Scientist: The surface our nanobody covers is a mostly helical patch on a helix-turn-helix domain-containing protein, where phenylalanines and a methionine lie among polar and charged side chains.

The target is: MTKYAKLDSEVLSAIGAHPTSFSELFSPSVRQECLVIAEAEGKHPMDVFRILDRRLQSLRKLGVIQHVKGKGWIQP

The starting binder is: QVQLQESGGGLVQAGGSLRLSCAASGYTSSIDPMAWYRQAPGKEREFVAAIGRGGYTLYADSVKGRFTISRDNAKNTVYLQMNSLKPEDTAVYYCAALIFGSPGSYDYWGQGTQVTVSS

Modelled complex:
Amino acid sequence: MTKYAKLDSEVLSAIGAHPTSFSELFSPSVRQECLVIAEAEGKHPMDVFRILDRRLQSLRKLGVIQHVKGKGWIQP
Amino acid sequence: QVQLQESGGGLVQAGGSLRLSCAASGYTSSIDPMAWYRQAPGKEREFVAAIGRGGYTLYADSVKGRFTISRDNAKNTVYLQMNSLKPEDTAVYYCAALIFGSPGSYDYWGQGTQVTVSS
């Protein structure tokens, strides 16, 4: 189990067939998990946004989700 | 391309207040979040506050309770209300705009505005 498993699971549960924006994904629970990861990695509070973004990009590269320009993230 | 213009800096006595503004122009529809950083002479640039398009906020511990970040999405402008200012708040304050999505992330920065707090 990676340190990202909880975050990835929560993100994937929130993304459906309709686009979900970054702001919609950055819920209180996702934000809290990003803070936990940032602390564990010795990163600044601003890195919480980048942690979510990094996981979204990783999941996209794996083909699990797609980004629809101007709208957000979907599970194809 | 995004351009950022900070304003509102200046000289203020300790205990005073200032309100910084940062107006974004260009391709602004994908900006999420906007943030303030600051850099004092001889120190590394440090995070101050951030606000997402949906209104969530984050603050550095050193400014919690004294600074308030807000955002006007219609004007593509972010504000930093700085109250109870201390000499240690003296720095150049930078606005940043972050775009997350495909094919990746982009950071945009303003030129900075000087805030000087005298004792």
């Amino acid at each position: 189990m990676t340190k990202y498993a909880k975050l990835d699971s929560e993100v994937l549960s929130a993304i459906g067939a309709h686009p979900t924006s970054f702001s919609e994904l950055f819920s209180p629970s996702v934000r809290q998990e990003c803070l936990v990861i940032a602390e564990a990695e010795g990163k600044h509070p601003m890195d919480v946004f980048r942690i979510l973004d990094r996981r979204l990009q990783s999941l996209r590269k794996l083909g699990v989700i797609q980004h629809v320009k101007g709208k957000g993230w979907i599970q194809p | 391309q995004v351009q950022l213009q900070e304003s509102g800096g200046g000289l203020v006595q300790a205990g005073g207040s200032l309100r910084l503004s940062c107006a974004a122009s260009g391709y602004t529809s994908s900006i999420d979040p906007m943030a303030w950083y600051r850099q004092a002479p001889g120190k590394e640039r440090e995070f101050v506050a951030a606000i997402g398009r949906g209104g969530y906020t984050l603050y550095a511990d050193s400014v919690k309770g004294r600074f308030t970040i807000s955002r006007d999405n219609a004007k593509n402008t972010v504000y930093l209300q700085m109250n109870s200012l201390k000499p240690e708040d003296t720095a150049v304050y930078y606005c940043a705009a972050l775009i997350f999505g495909s094919p990746g992330s982009y950071d945009y920065w303003g030129q900075g505005t000087q805030v000087t707090v005298s004792s």

Numbering runs sequentially along each chain, without an antibody scheme. How are mutants judged?

Colleague: Structures and binding changes alike are computed, not measured, and reflect how a model rates each predicted interface. Every mutant is compared with the parent, the best design so far.

Scientist: What does D to L at position 32, in CDR1, do?

Colleague: It is expected to hurt badly. The binder's D32 hydrogen-bonds to the target's S23, including its backbone. Leucine's side chain cannot, which may matter, but the mutant has no reliable placement to inspect.

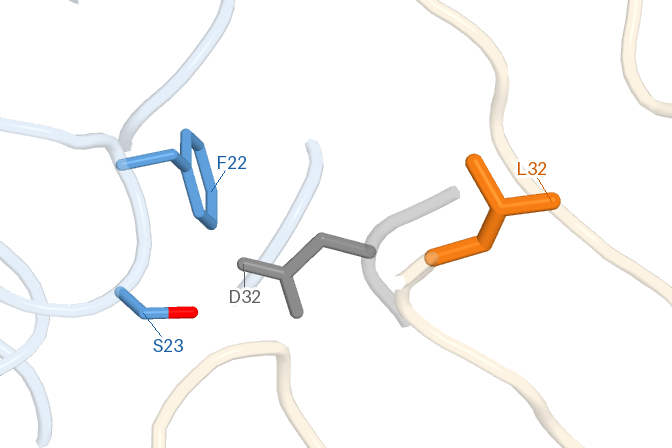
D to L at position 32, overlaid on the parent's pose near target F22 and S23, with the old side chain gray, the new orange and target residues blue. The close-ups each come from a single predicted structure, whose polar contacts are dashed; the text counts only contacts that most of the models share.

Scientist: And L to I at position 98, in CDR3?

Colleague: That is predicted to boost binding, making it the parent. Leucine rests against target R50, whereas isoleucine only grazes M46 and R50. The binder's D32 and R53 gain packing around target S23, though D32 and S105 each lose a hydrogen bond. The benefit may come from that resettling.

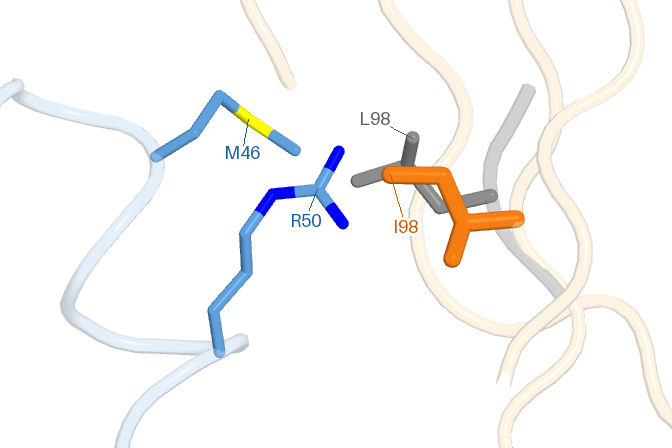
L to I at position 98, beside target M46 and R50.

Scientist: What about Y to I at position 56, in CDR2, with F to Q at position 100, in CDR3?

Colleague: Together they are predicted to diminish binding sharply. In the parent, Y56 lies against target F26 and R31, and F100 against F22, F49 and D53. Removing both rings probably costs packing, but the mutant's placement is uncertain and neither swap is isolated.

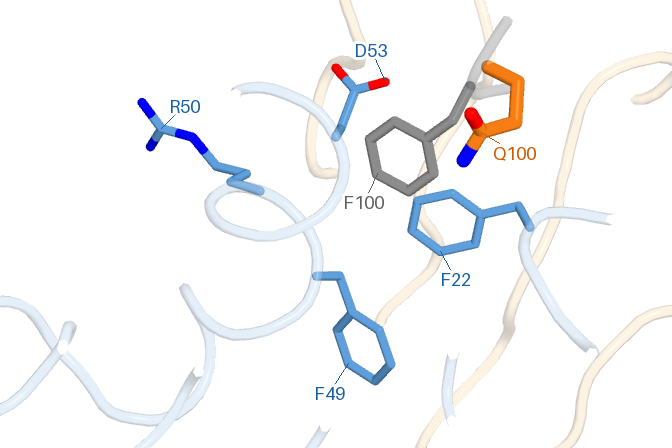
F to Q at position 100, with target F22, F49, R50 and D53.

Scientist: How does S to G at position 102, in CDR3, fare?

Colleague: It is expected to hurt. Serine packs against target H67 and bonds to it through the backbone; glycine bonds to Q57 instead. The binder's G101 loses its own bond to Q57, and R53 leaves target S23, perhaps outweighing the new contacts.

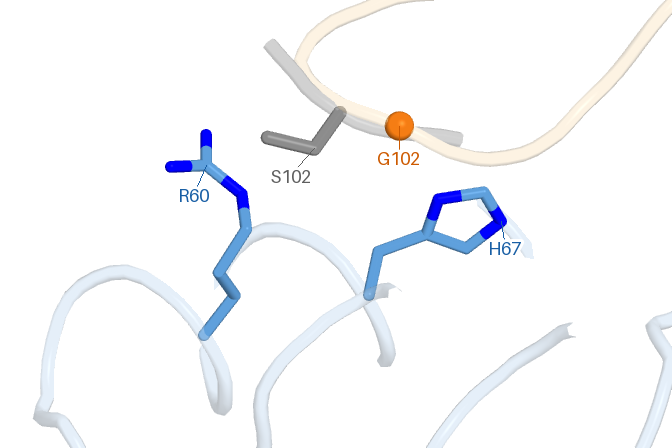
S to G at position 102, near target R60 and H67.

Scientist: Take P to W at position 103 with D to Y at position 107, both in CDR3.

Colleague: The pair is expected to hurt greatly, and no dependable pose emerges. The parent's P103 has a backbone bond to target R60, and its D107 forms a salt bridge with R50. Added bulk or lost charge could be responsible.

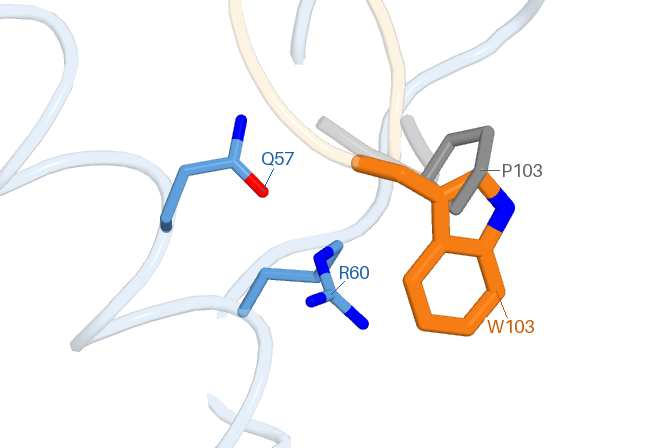
P to W at position 103, near target Q57 and R60.

Scientist: In that same loop, G to L at position 101 with S to R at position 105?

Colleague: These are predicted to diminish binding steeply. The parent's G101 backbone bonds to target Q57, while S105 brushes R50 and D53. Leucine might crowd the loop, or arginine repel R50, but the modelled complex is too uncertain to tell.

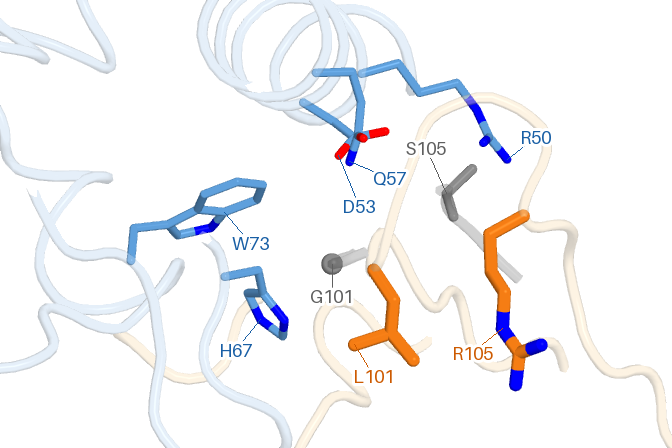
G to L at position 101 and S to R at position 105, overlaid on the parent's pose near target R50, D53 and Q57.

Scientist: Suppose we combine R to Y at position 53, in CDR2, P to Q at position 103 and D to Y at position 107.

Colleague: That is expected to hurt. Position 53 loosens against target S23, position 103 loses its backbone bond to R60, and the salt bridge to R50 becomes a hydrogen bond. New contacts elsewhere apparently fail to compensate.

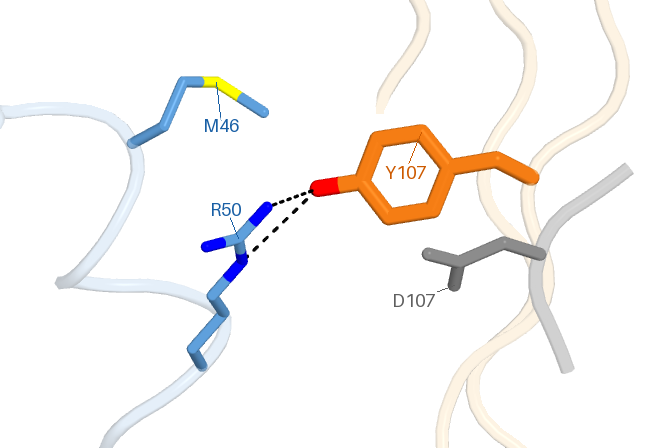
D to Y at position 107, beside target M46 and R50.

Scientist: What of P to V at position 33, G to S at position 52 and S to G at position 102, one in each CDR?

Colleague: This trio is predicted to boost binding and is carried forward. The binder's V33 keeps target F49 but leaves M46, while S52 and Y56 now also press against F49. The G102 backbone bonds to target Q57 and H67. Since that glycine was unfavorable alone, closer packing around F49 may explain the gain, though no single swap can claim it.

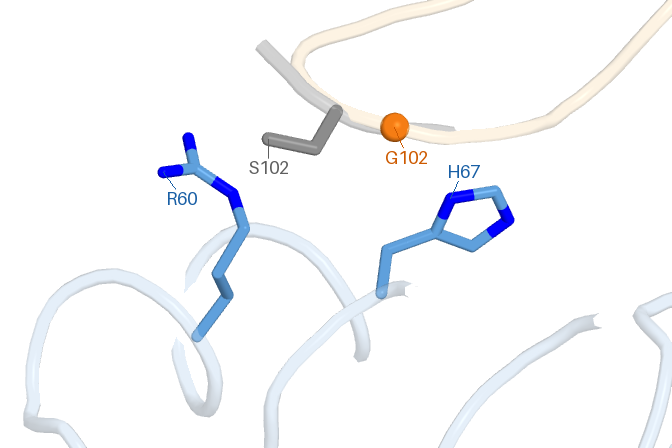
S to G at position 102, with target R60 and H67.

Scientist: And Y to D at position 56?

Colleague: It is expected to hurt severely. Tyrosine spans target F26, R31 and F49, while aspartate scarcely reaches F26. A short, charged side chain seems poorly suited to this largely aromatic surface.

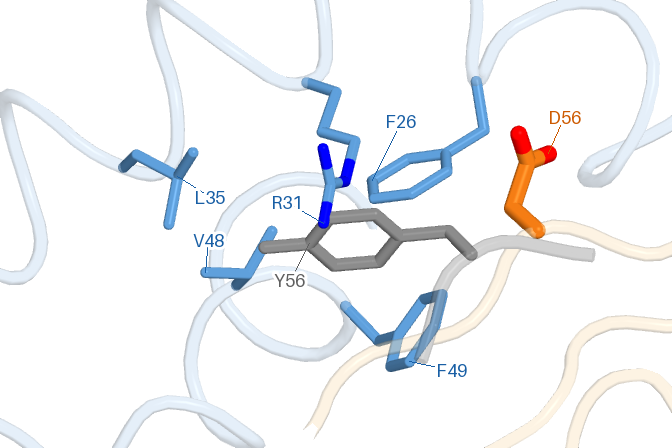
Y to D at position 56, near target F26, R31 and F49.

Scientist: How about F to D at position 100?

Colleague: That swap is predicted to diminish binding greatly. The ring's packing against target F22, F49, R50 and D53 gives way to a shifted pose, with aspartate bonding to H67, W73 and the F22 backbone. Those polar contacts apparently cannot replace a buried ring.

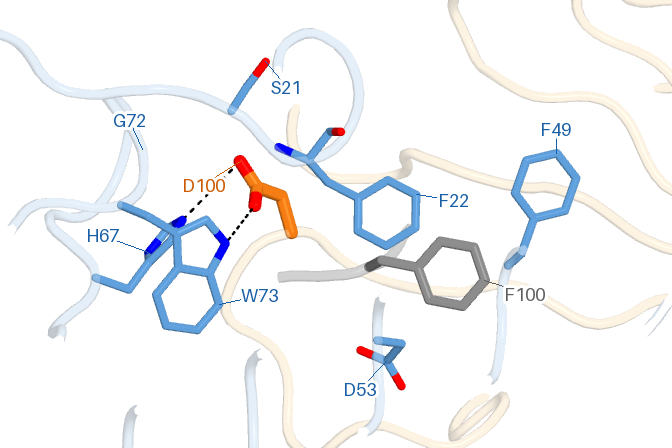
F to D at position 100, among target F22, F49, H67 and W73.

Scientist: And F to N at position 100?

Colleague: It too is expected to hurt badly, leaving no trustworthy pose. Asparagine is neutral, so the likely common problem is losing the ring against target F22 and F49, rather than charge alone.

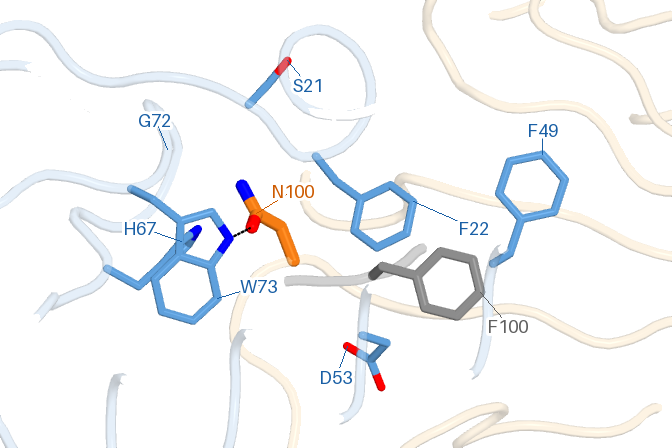
F to N at position 100, among target F22, F49, H67 and W73.

Scientist: What happens with Y to G at position 27, in CDR1, and R to K at position 53?

Colleague: They are expected to help, and both join the parent. Position 27 gives up a faint contact with target G70. Lysine stays against target S23 without arginine's hydrogen bond. These contacts don't explain the improvement.

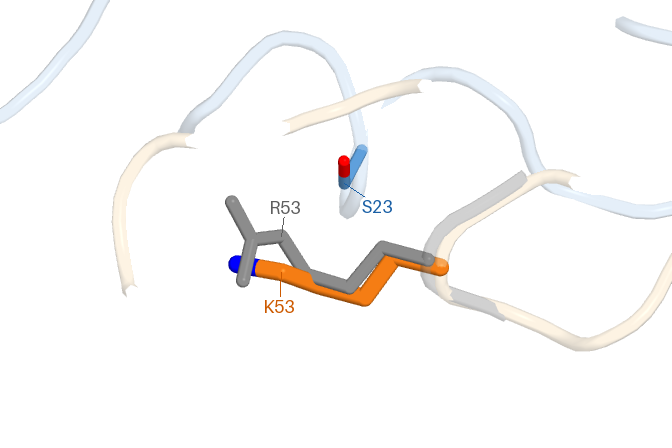
R to K at position 53, beside target S23.

Scientist: Consider Y to H at position 56, L to G at position 58 and G to S at position 101.

Colleague: The combination is predicted to diminish binding sharply. Histidine retains target F26 and R31 but misses F49. In CDR2, L58 covers target M46, V48 and F49, whereas glycine merely skims P45. Lost hydrophobic cover plausibly dominates, despite a backbone bond from S101 to target Q57 and a salt bridge from D107 to target R50.

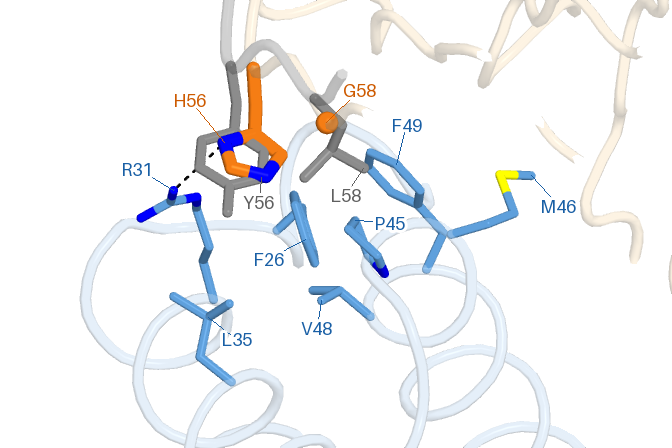
Y to H at position 56 and L to G at position 58, near target F26, R31, M46, V48 and F49.

Scientist: What does D to Y at position 32 do?

Colleague: It is expected to hurt greatly. Tyrosine lies against target F22, S23 and F49 but forfeits the hydrogen bond to S23, and the binder's K53 and L58 lose contacts. Together with the leucine mutant, this suggests a preference for something small and polar.

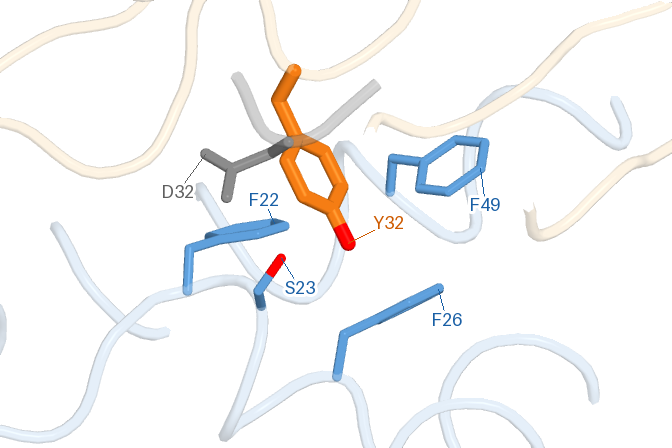
D to Y at position 32, near target F22, S23, F26 and F49.

Scientist: And Y to T at position 59, in CDR2?

Colleague: Predicted binding is essentially unchanged, so the parent stays. Tyrosine only brushes target P45 and threonine makes no lasting contact, suggesting a peripheral position.

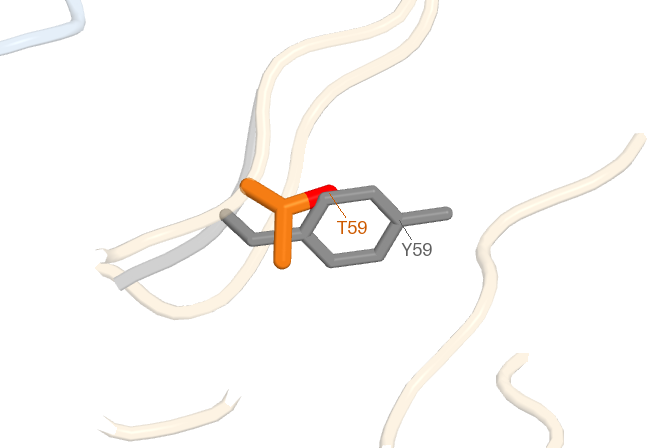
Y to T at position 59, with no target residue near enough to draw.

Scientist: What about P to G at position 103?

Colleague: It is predicted to boost binding and is kept. Proline grazes target Q57 and R60, and glycine only Q57, but the binder's G101 regains its backbone bond to Q57. A more flexible loop may allow that fit.

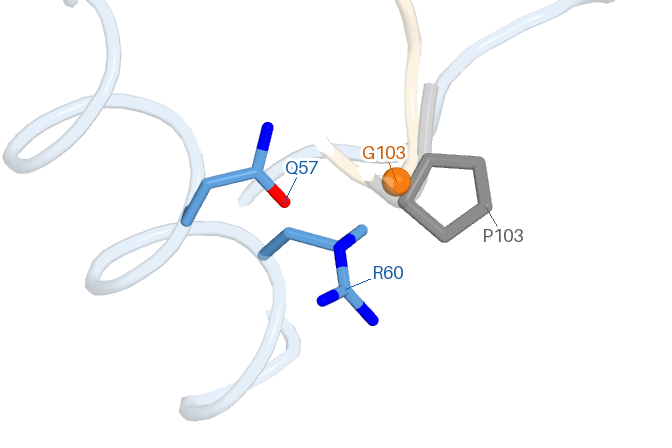
P to G at position 103, near target Q57 and R60.

Scientist: Which design comes out best overall?

Colleague: That mutant, which has a confidently modelled interface and is predicted to bind far better than the starting nanobody. Its swaps leave it with G27, V33, S52, K53, I98, G102 and G103.

Its sequence is: QVQLQESGGGLVQAGGSLRLSCAASGGTSSIDVMAWYRQAPGKEREFVAAISKGGYTLYADSVKGRFTISRDNAKNTVYLQMNSLKPEDTAVYYCAAIIFGGGGSYDYWGQGTQVTVSS

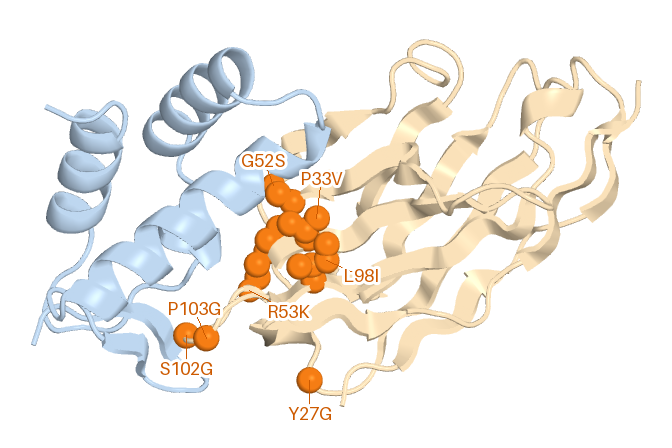
The whole final complex, with the target pale blue, the binder pale orange and side chains that differ from the start as orange spheres.

Scientist: So what does this target want from a binder?

Colleague: The predictions favor aromatic rings at binder positions 100 and 56, the former against target F22 and F49, the latter across F26, R31 and F49. The binder's V33, S52 and hydrophobic L58 also surround F49, while framework F47 covers target H44, P45 and M46.

Beside that core, they favor a small hydrogen-bonding side chain at position 32, facing target S23, and glycines at positions 101 to 103, a stretch whose backbone bonds to target Q57 and R60. They disfavor polar replacements for F100, aspartate at 56, and greasy or bulky residues at 32. Stripping away L58 or putting large side chains in the glycine stretch also looks unfavorable, though that evidence comes only from combined swaps.